# Fitting a minibinder to Paracoccus ThiJ

How can a small helical protein cover a surface where aromatic rings lie among charged side chains and exposed backbone? Burying nonpolar groups is generally favorable, but polar groups that lose their water need new partners. This site on the thiamine biosynthesis protein ThiJ from Paracoccus poses that problem to a 63-residue minibinder.

Target sequence: MPDTALKPVMILFLDRFADWETPLISGIGGDFYGLTVRHVTPGGGAIRSMGGLSVTGLEDAVPREDEVIVLCGGESWTRDQAPELGEMLRAAHGRGQTVAGICAATLALGRAGLLDGREHTSNGLDFLRHWLPGYAATGHYRDVPHAVADGGIITAPGTAPVTFAAEVLRAAGLPPDKLDEFLAIASAEVRR

Starting binder: MKFEEAKKLDSYGIYLALMFMRAESRRRGDDGLRDPDGDYITKEEVSELYELMERLDRERDAQ

Predicted complex (target, then binder):
Amino acid sequence: MPDTALKPVMILFLDRFADWETPLISGIGGDFYGLTVRHVTPGGGAIRSMGGLSVTGLEDAVPREDEVIVLCGGESWTRDQAPELGEMLRAAHGRGQTVAGICAATLALGRAGLLDGREHTSNGLDFLRHWLPGYAATGHYRDVPHAVADGGIITAPGTAPVTFAAEVLRAAGLPPDKLDEFLAIASAEVRR
Amino acid sequence: MKFEEAKKLDSYGIYLALMFMRAESRRRGDDGLRDPDGDYITKEEVSELYELMERLDRERDAQ
């Protein structure tokens, strides 16, 4: 019996998603820490990754109560056909659910108004300025190499999957000692 | 990757190139983007890459 039941996580993918951004959440979070993860895409079905993987059997992108909502990045968030998720994301956040976006998925948070008044990051300030008409939250933009969490919103550049996973795991309820373990394991390979 | 090389990529390649250039500049503490030789990529060049990425996406989607 686990000591603490973690909140489940919904990971939302678009076609051509960035392969490297979320596997620490689903793989290590799921197998090692007992996290329940659903993999979804708007409309359900099948998509491909940027890295050439074909993924099938994805559920429709309908959040459940108490899920942490995670948006995987990829260039498709910059396209005109990117799905409109604003109502879904605002409703989930308004219910108290954490909403997380990495890389270009931070655009979806910006479009939903969820970056306003909250500390956040992305691939770069220029990235948000270019792709978000009317982006005015520059005073809260933090140009850091790691994930930023504020007010139930988690953001990260696409180059920070480790700290992004750590913040998602924290939001799901992983205790501090296990978060420290995760970070130690995930970062041990790289030396500074 | 140099600006002139990035211009030859498809939209996904340009997207990745910009993300890695930004990550490298952040790692070095730079206030601008640098290519592998240490030369700055100007704000105008970055904007040009974004516009190219958008155009390539529209062209691909129209096919």
């Amino acid at each position: 019996m686990p000591d603490t039941a973690l909140k489940p996580v919904m990971i939302l993918f678009l076609d051509r998603f960035a392969d490297w951004e979320t596997p620490l959440i689903s793989g290590i979070g799921g197998d090692f820490y007992g996290l329940t993860v659903r993999h979804v895409t708007p409309g359900g079905g099948a998509i491909r990754s940027m890295g050439g993987l074909s993924v099938t059997g994805l559920e429709d992108a309908v959040p459940r109560e108490d899920e942490v909502i995670v948006l995987c990045g990829g260039e498709s968030w910059t396209r005109d056909q990117a799905p409109e998720l604003g109502e879904m994301l605002r409703a989930a956040h308004g219910r108290g659910q954490t909403v997380a976006g990495i890389c270009a998925a931070t655009l979806a948070l910006g479009r939903a108004g969820l970056l306003d008044g909250r500390e956040h990051t992305s691939n770069g300030l220029d990235f948000l300025r270019h792709w978000l008409p009317g982006y005015a939250a520059t005073g809260h933009y933090r140009d850091v190499p790691h994930a930023v969490a504020d007010g139930g919103i988690i953001t990260a550049p696409g180059t920070a999957p480790v700290t992004f996973a750590a913040e998602v795991l924290r939001a799901a309820g992983l205790p501090p000692d296990k978060l420290d373990e995760f970070l130690a394991i995930a970062s041990a390979e790289v030396r500074r | 990757m140099k600006f002139e090389e990035a211009k030859k990529l498809d939209s996904y390649g340009i997207y990745l190139a910009l993300m890695f250039m930004r990550a490298e500049s952040r790692r070095r503490g730079d206030d601008g983007l640098r290519d592998p030789d240490g030369d700055y990529i100007t704000k105008e060049e970055v904007s040009e890459l974004y516009e190219l990425m958008e155009r390539l996406d529209r062209e691909r989607d129209a096919q």

All structures and binding changes here are computed predictions, not measurements. Each variant is made from, and compared with, the best binder so far, called the template.

## Tyr15Met and Phe20Leu

Does binding drop with Tyr15Met and Phe20Leu, both in the binder's second helix? No, it is predicted to hold steady. The starting design has no reliable placement on the target, so there are no earlier contacts to compare. Met15 rests against target Cys103, while Leu20 finds no consistent partner. Neither is kept.

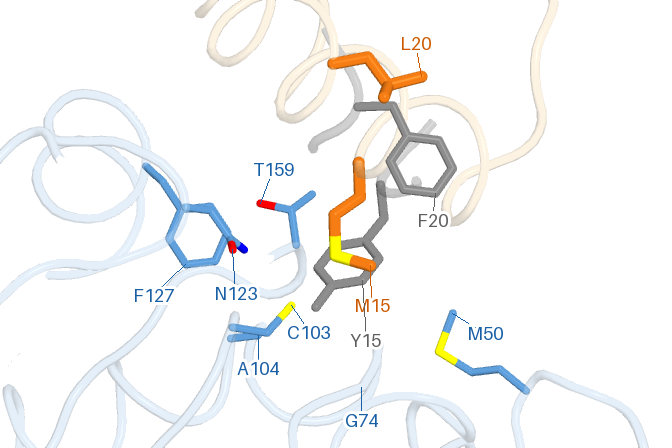
Tyr15Met and Phe20Leu, with old side chains gray, new ones orange, and target residues including Cys103, Phe127 and Thr159 blue. Throughout, dashed lines are the polar contacts of just the one model drawn; some don't hold up in repeat predictions, and the text doesn't count them.

## Arg22Lys

Does Arg22Lys, in the second helix, compromise binding? No, predicted binding is about the same. The substitution preserves a flexible, positive side chain, and the binder's placement remains uncertain. The template stays.

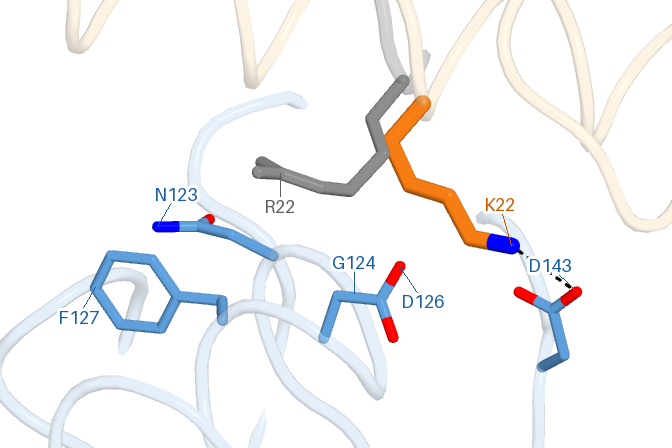
Arg22Lys with target Asn123, Gly124, Asp126, Phe127 and Asp143.

## Met53Arg

What is the expected effect of Met53Arg, in the third helix? Essentially none is predicted. A positive charge replaces a nonpolar side chain, but neither version docks reliably enough to interpret, and the substitution is set aside.

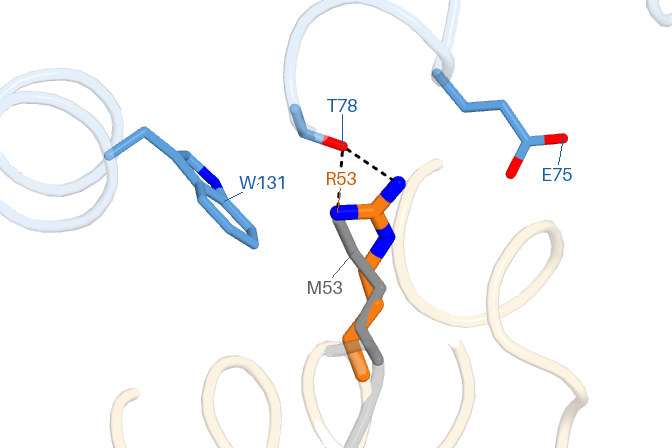
Met53Arg with target Glu75, Thr78 and Trp131.

## Arg22Trp and Asp61Lys

Do Arg22Trp and Asp61Lys damage the interface? No, modelled binding likely holds. Adding a bulky ring to the second helix and reversing a charge in the third leaves the binder's position unresolved. The starting design remains the template.

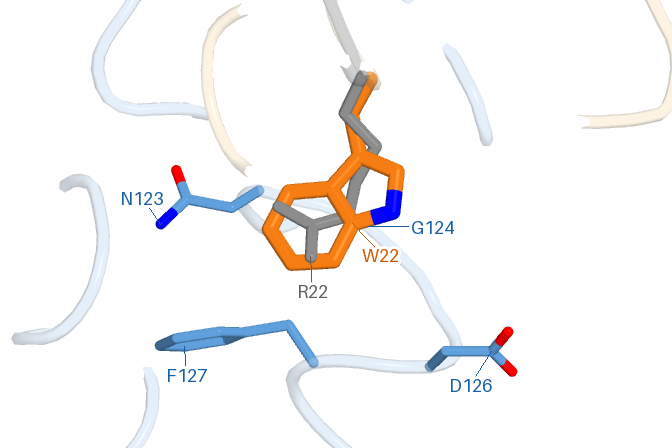
Arg22Trp with target Asn123, Gly124, Asp126 and Phe127.

## Arg26Asn and Tyr50Glu

Would Arg26Asn with Tyr50Glu be a step backward? Yes, predicted binding worsens. The second helix loses a long, positive side chain, and the third trades a ring for an acid. No dependable contacts explain the decline, and neither substitution can be blamed alone. Both are dropped.

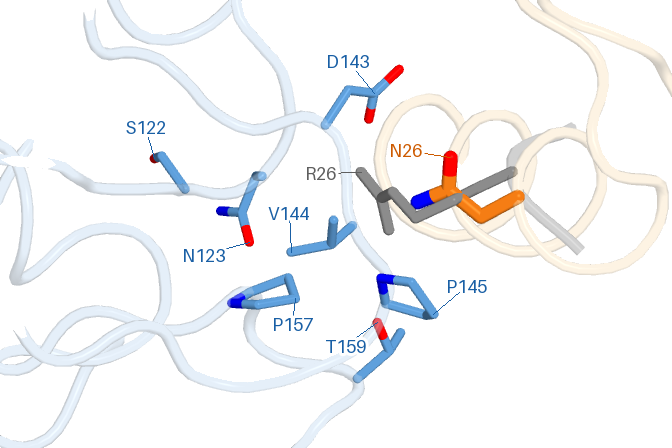
Arg26Asn with target Asn123, Asp143, Val144 and Pro157.

## Arg22Tyr

Does binding drop in the Arg22Tyr variant? No, it is predicted to climb. The previously unsettled binder now has a defined position, with its Tyr22 lying against target Asn123, Gly124, Asp126 and Phe127. A flat ring with a polar tip plausibly suits this partly polar, partly aromatic patch better than a flexible cation does. This variant becomes the template.

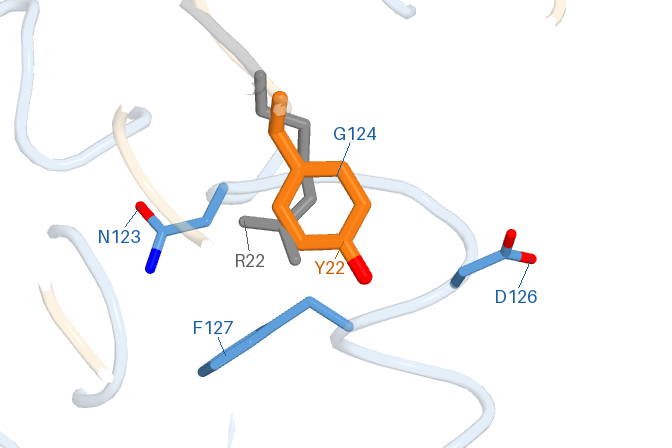
Arg22Tyr with target Asn123, Gly124, Asp126 and Phe127.

## Arg26Tyr

Does Arg26Tyr compromise binding? Yes, predicted binding is severely compromised. The template's Arg26 forms a salt bridge with target Asp143, hydrogen-bonds to the backbone of Asn123 and Val144, and leans on Pro145 and Pro157. With tyrosine, the binder has no dependable placement, probably because a neutral ring cannot replace arginine's charge and multiple hydrogen-bond donors. Arg26 stays.

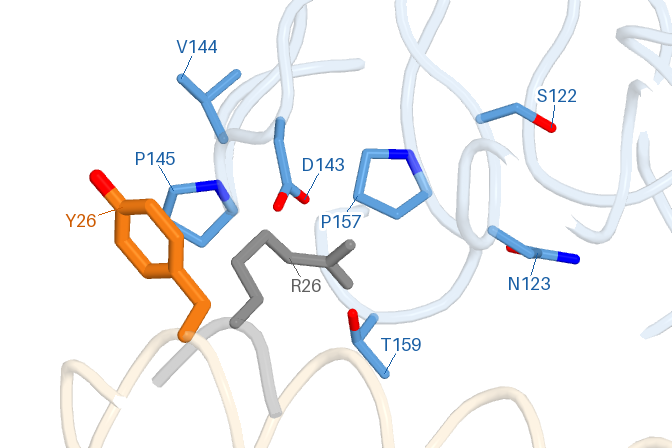
Arg26Tyr with target Asn123, Asp143, Val144, Pro145 and Pro157.

## Tyr22Ser

What should Tyr22Ser do to binding? It is expected to diminish it. The ring that covers target Asn123, Gly124, Asp126 and Phe127 is gone, and docking becomes uncertain. Serine still offers a hydroxyl, which suggests that tyrosine's reach and packing surface are what matter. The template keeps Tyr22.

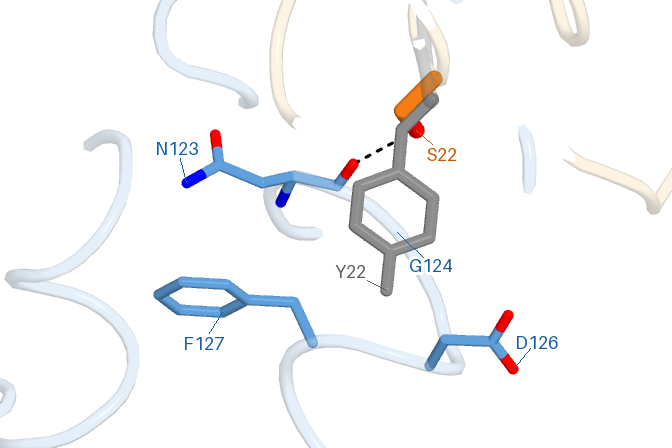
Tyr22Ser with target Asn123, Gly124, Asp126 and Phe127.

## Tyr22Trp and Tyr50Phe

Would Tyr22Trp with Tyr50Phe damage the interface? Yes, modelled binding likely suffers greatly. In the template, Tyr22 covers the target patch around Gly124, and Tyr50 meets target His130 and Trp131. The variant cannot be placed reliably. Tryptophan may be too bulky, the hydroxyl at position 50 may matter, or both. The effects cannot be separated, and both tyrosines stay.

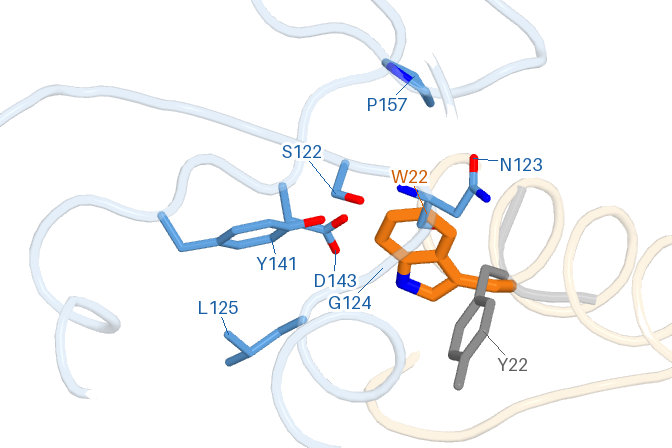
Tyr22Trp, with the variant laid onto the template's pose, beside target Asn123, Gly124, Leu125 and Tyr141.

## Phe20Trp

Would Phe20Trp set this binder back? Yes, predicted binding worsens. Binder Phe20 sits against target Thr159, whereas the tryptophan variant has no clear docking position. The larger ring may fit poorly there or disturb the binder's own packing. Phe20 is retained.

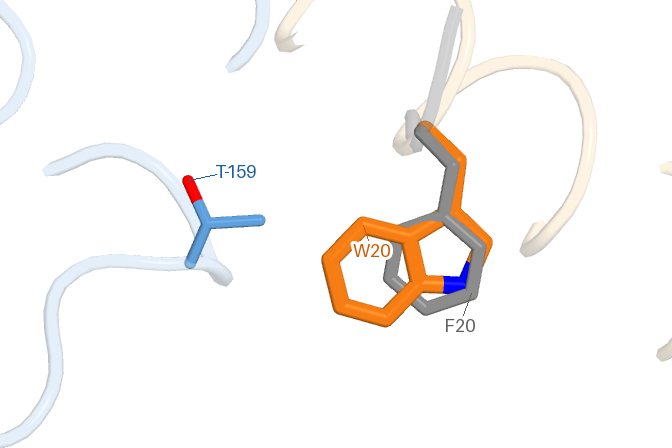
Phe20Trp with target Thr159.

## Met53Gln

Does binding fall with Met53Gln? No, it is predicted to rise. Methionine only packs against target Glu75 and Trp131. Glutamine keeps those contacts and adds hydrogen bonds to Glu75 and Thr78, so its amide appears to satisfy polar groups that a thioether of similar length cannot. This variant is the new template.

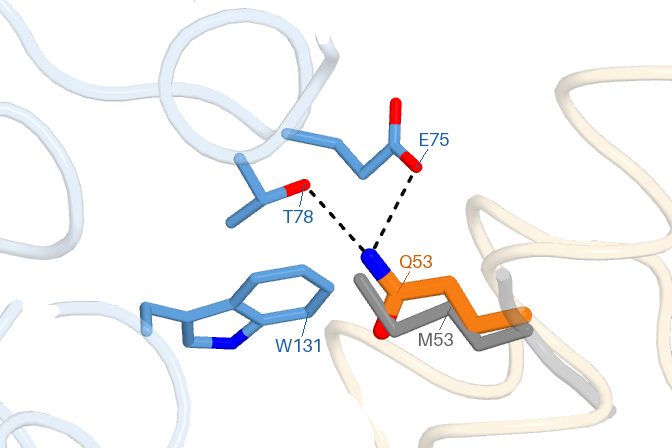
Met53Gln with target Glu75, Thr78 and Trp131.

## Tyr12Glu

Does Tyr12Glu, in the second helix, compromise binding? It doesn't; it is predicted to strengthen it. Tyrosine rests against target Arg16 and Glu75, while glutamate forms a salt bridge with Arg16 and touches target Met50. The new charge pair seems to outweigh the cost of bringing an acid close to Glu75. Glu12 joins the template.

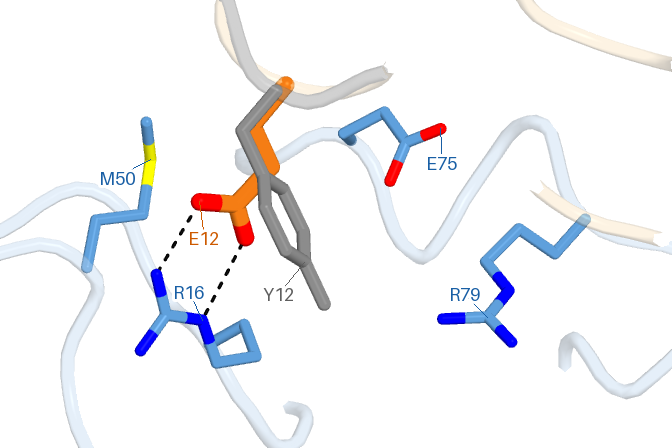
Tyr12Glu with target Arg16, Met50, Glu75 and Arg79.

## Tyr15Phe and Arg60Tyr

What is the expected effect of Tyr15Phe with Arg60Tyr? The pair is expected to enhance binding. Binder Phe15 keeps tyrosine's packing against target Gly74, Glu75, Thr78, Cys103, Ala104 and Phe127, but loses a hydrogen bond to the Ala104 backbone. In the third helix, Arg60 lies near the like-charged target Arg79, which the neutral Tyr60 only grazes.

The gain could reflect relief of that repulsion, easier burial of a ring without a hydroxyl, or both. Neither substitution is tested alone, and both enter the template.

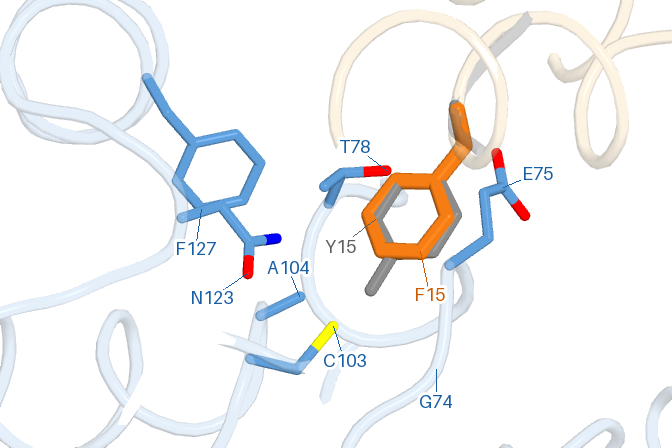
Tyr15Phe with target Gly74, Glu75, Thr78, Cys103, Ala104 and Phe127.

## Leu16Met

Does Leu16Met, in the second helix, harm the interface? No, computed binding likely holds. Both side chains nestle against target Trp20 and Met50, suggesting that this nonpolar patch accepts either shape. The template keeps Leu16.

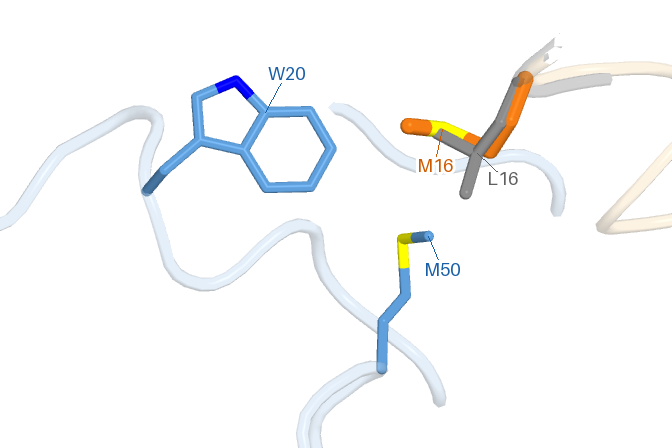
Leu16Met with target Trp20 and Met50.

## Gln53Met

Would Gln53Met be a step backward? Yes, predicted binding worsens. Methionine touches target Glu75 and Trp131 but gives up glutamine's hydrogen bonds to Glu75 and Thr78. Binder Phe15 also loses contact with target Thr78. The reversal supports the inference that the amide is useful here, and Gln53 stays.

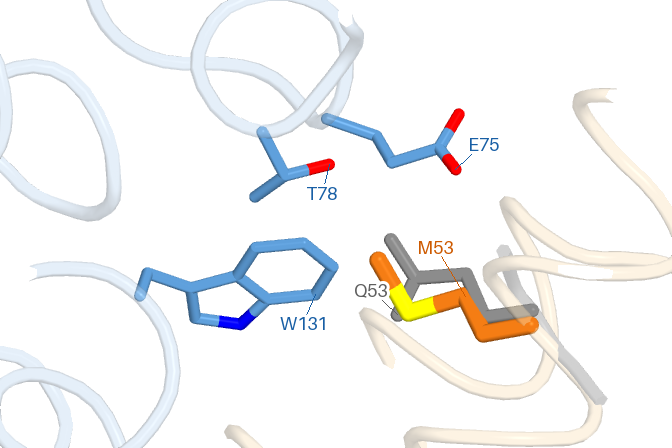
Gln53Met with target Glu75, Thr78 and Trp131.

## What this target wants from a binder

The best design carries Tyr12Glu, Tyr15Phe, Arg22Tyr, Met53Gln and Arg60Tyr. It is predicted to bind far better than the start, through a confidently modelled interface.

Final binder: MKFEEAKKLDSEGIFLALMFMYAESRRRGDDGLRDPDGDYITKEEVSELYELQERLDREYDAQ

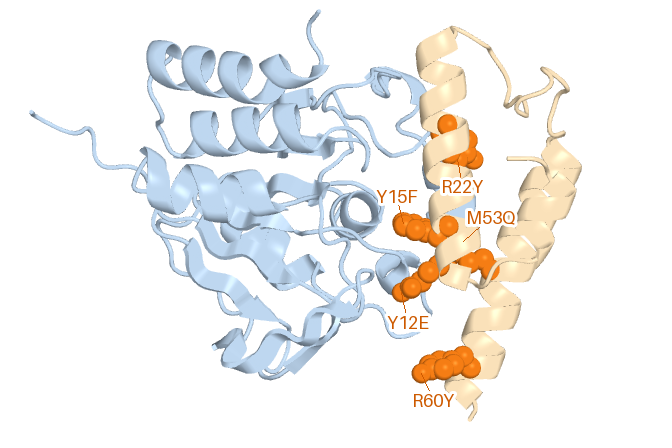
The whole final complex, with the target pale blue, the binder pale orange and side chains that differ from the start as orange spheres.

On the binder's second helix, the predictions favor a largely nonpolar face with a charge at each end. Glu12 pairs with target Arg16, and Arg26 engages target Asp143 and nearby backbone. Between them, binder Phe15 and Tyr22 both lay rings against target Phe127. Leucine or methionine at position 16 covers target Trp20, while binder Met19, Phe20 and Ala23 meet target Thr159.

On the third helix, the favored design is more polar. Gln53 hydrogen-bonds to target Glu75 and Thr78, and binder Tyr50 and Glu54 meet target His130 and Trp131. Binder Asp57 and Asp61 pair with target Arg79, and binder Arg58 with target Asp80, though no variant isolates these salt bridges.

The predictions disfavor tyrosine at binder position 26, serine at 22, tryptophan at 20 and methionine at 53, as well as Arg26Asn with Tyr50Glu and Tyr22Trp with Tyr50Phe. Overall, they favor moderately sized rings for packing, flanked by side chains that complement the target's charges and hydrogen-bonding groups.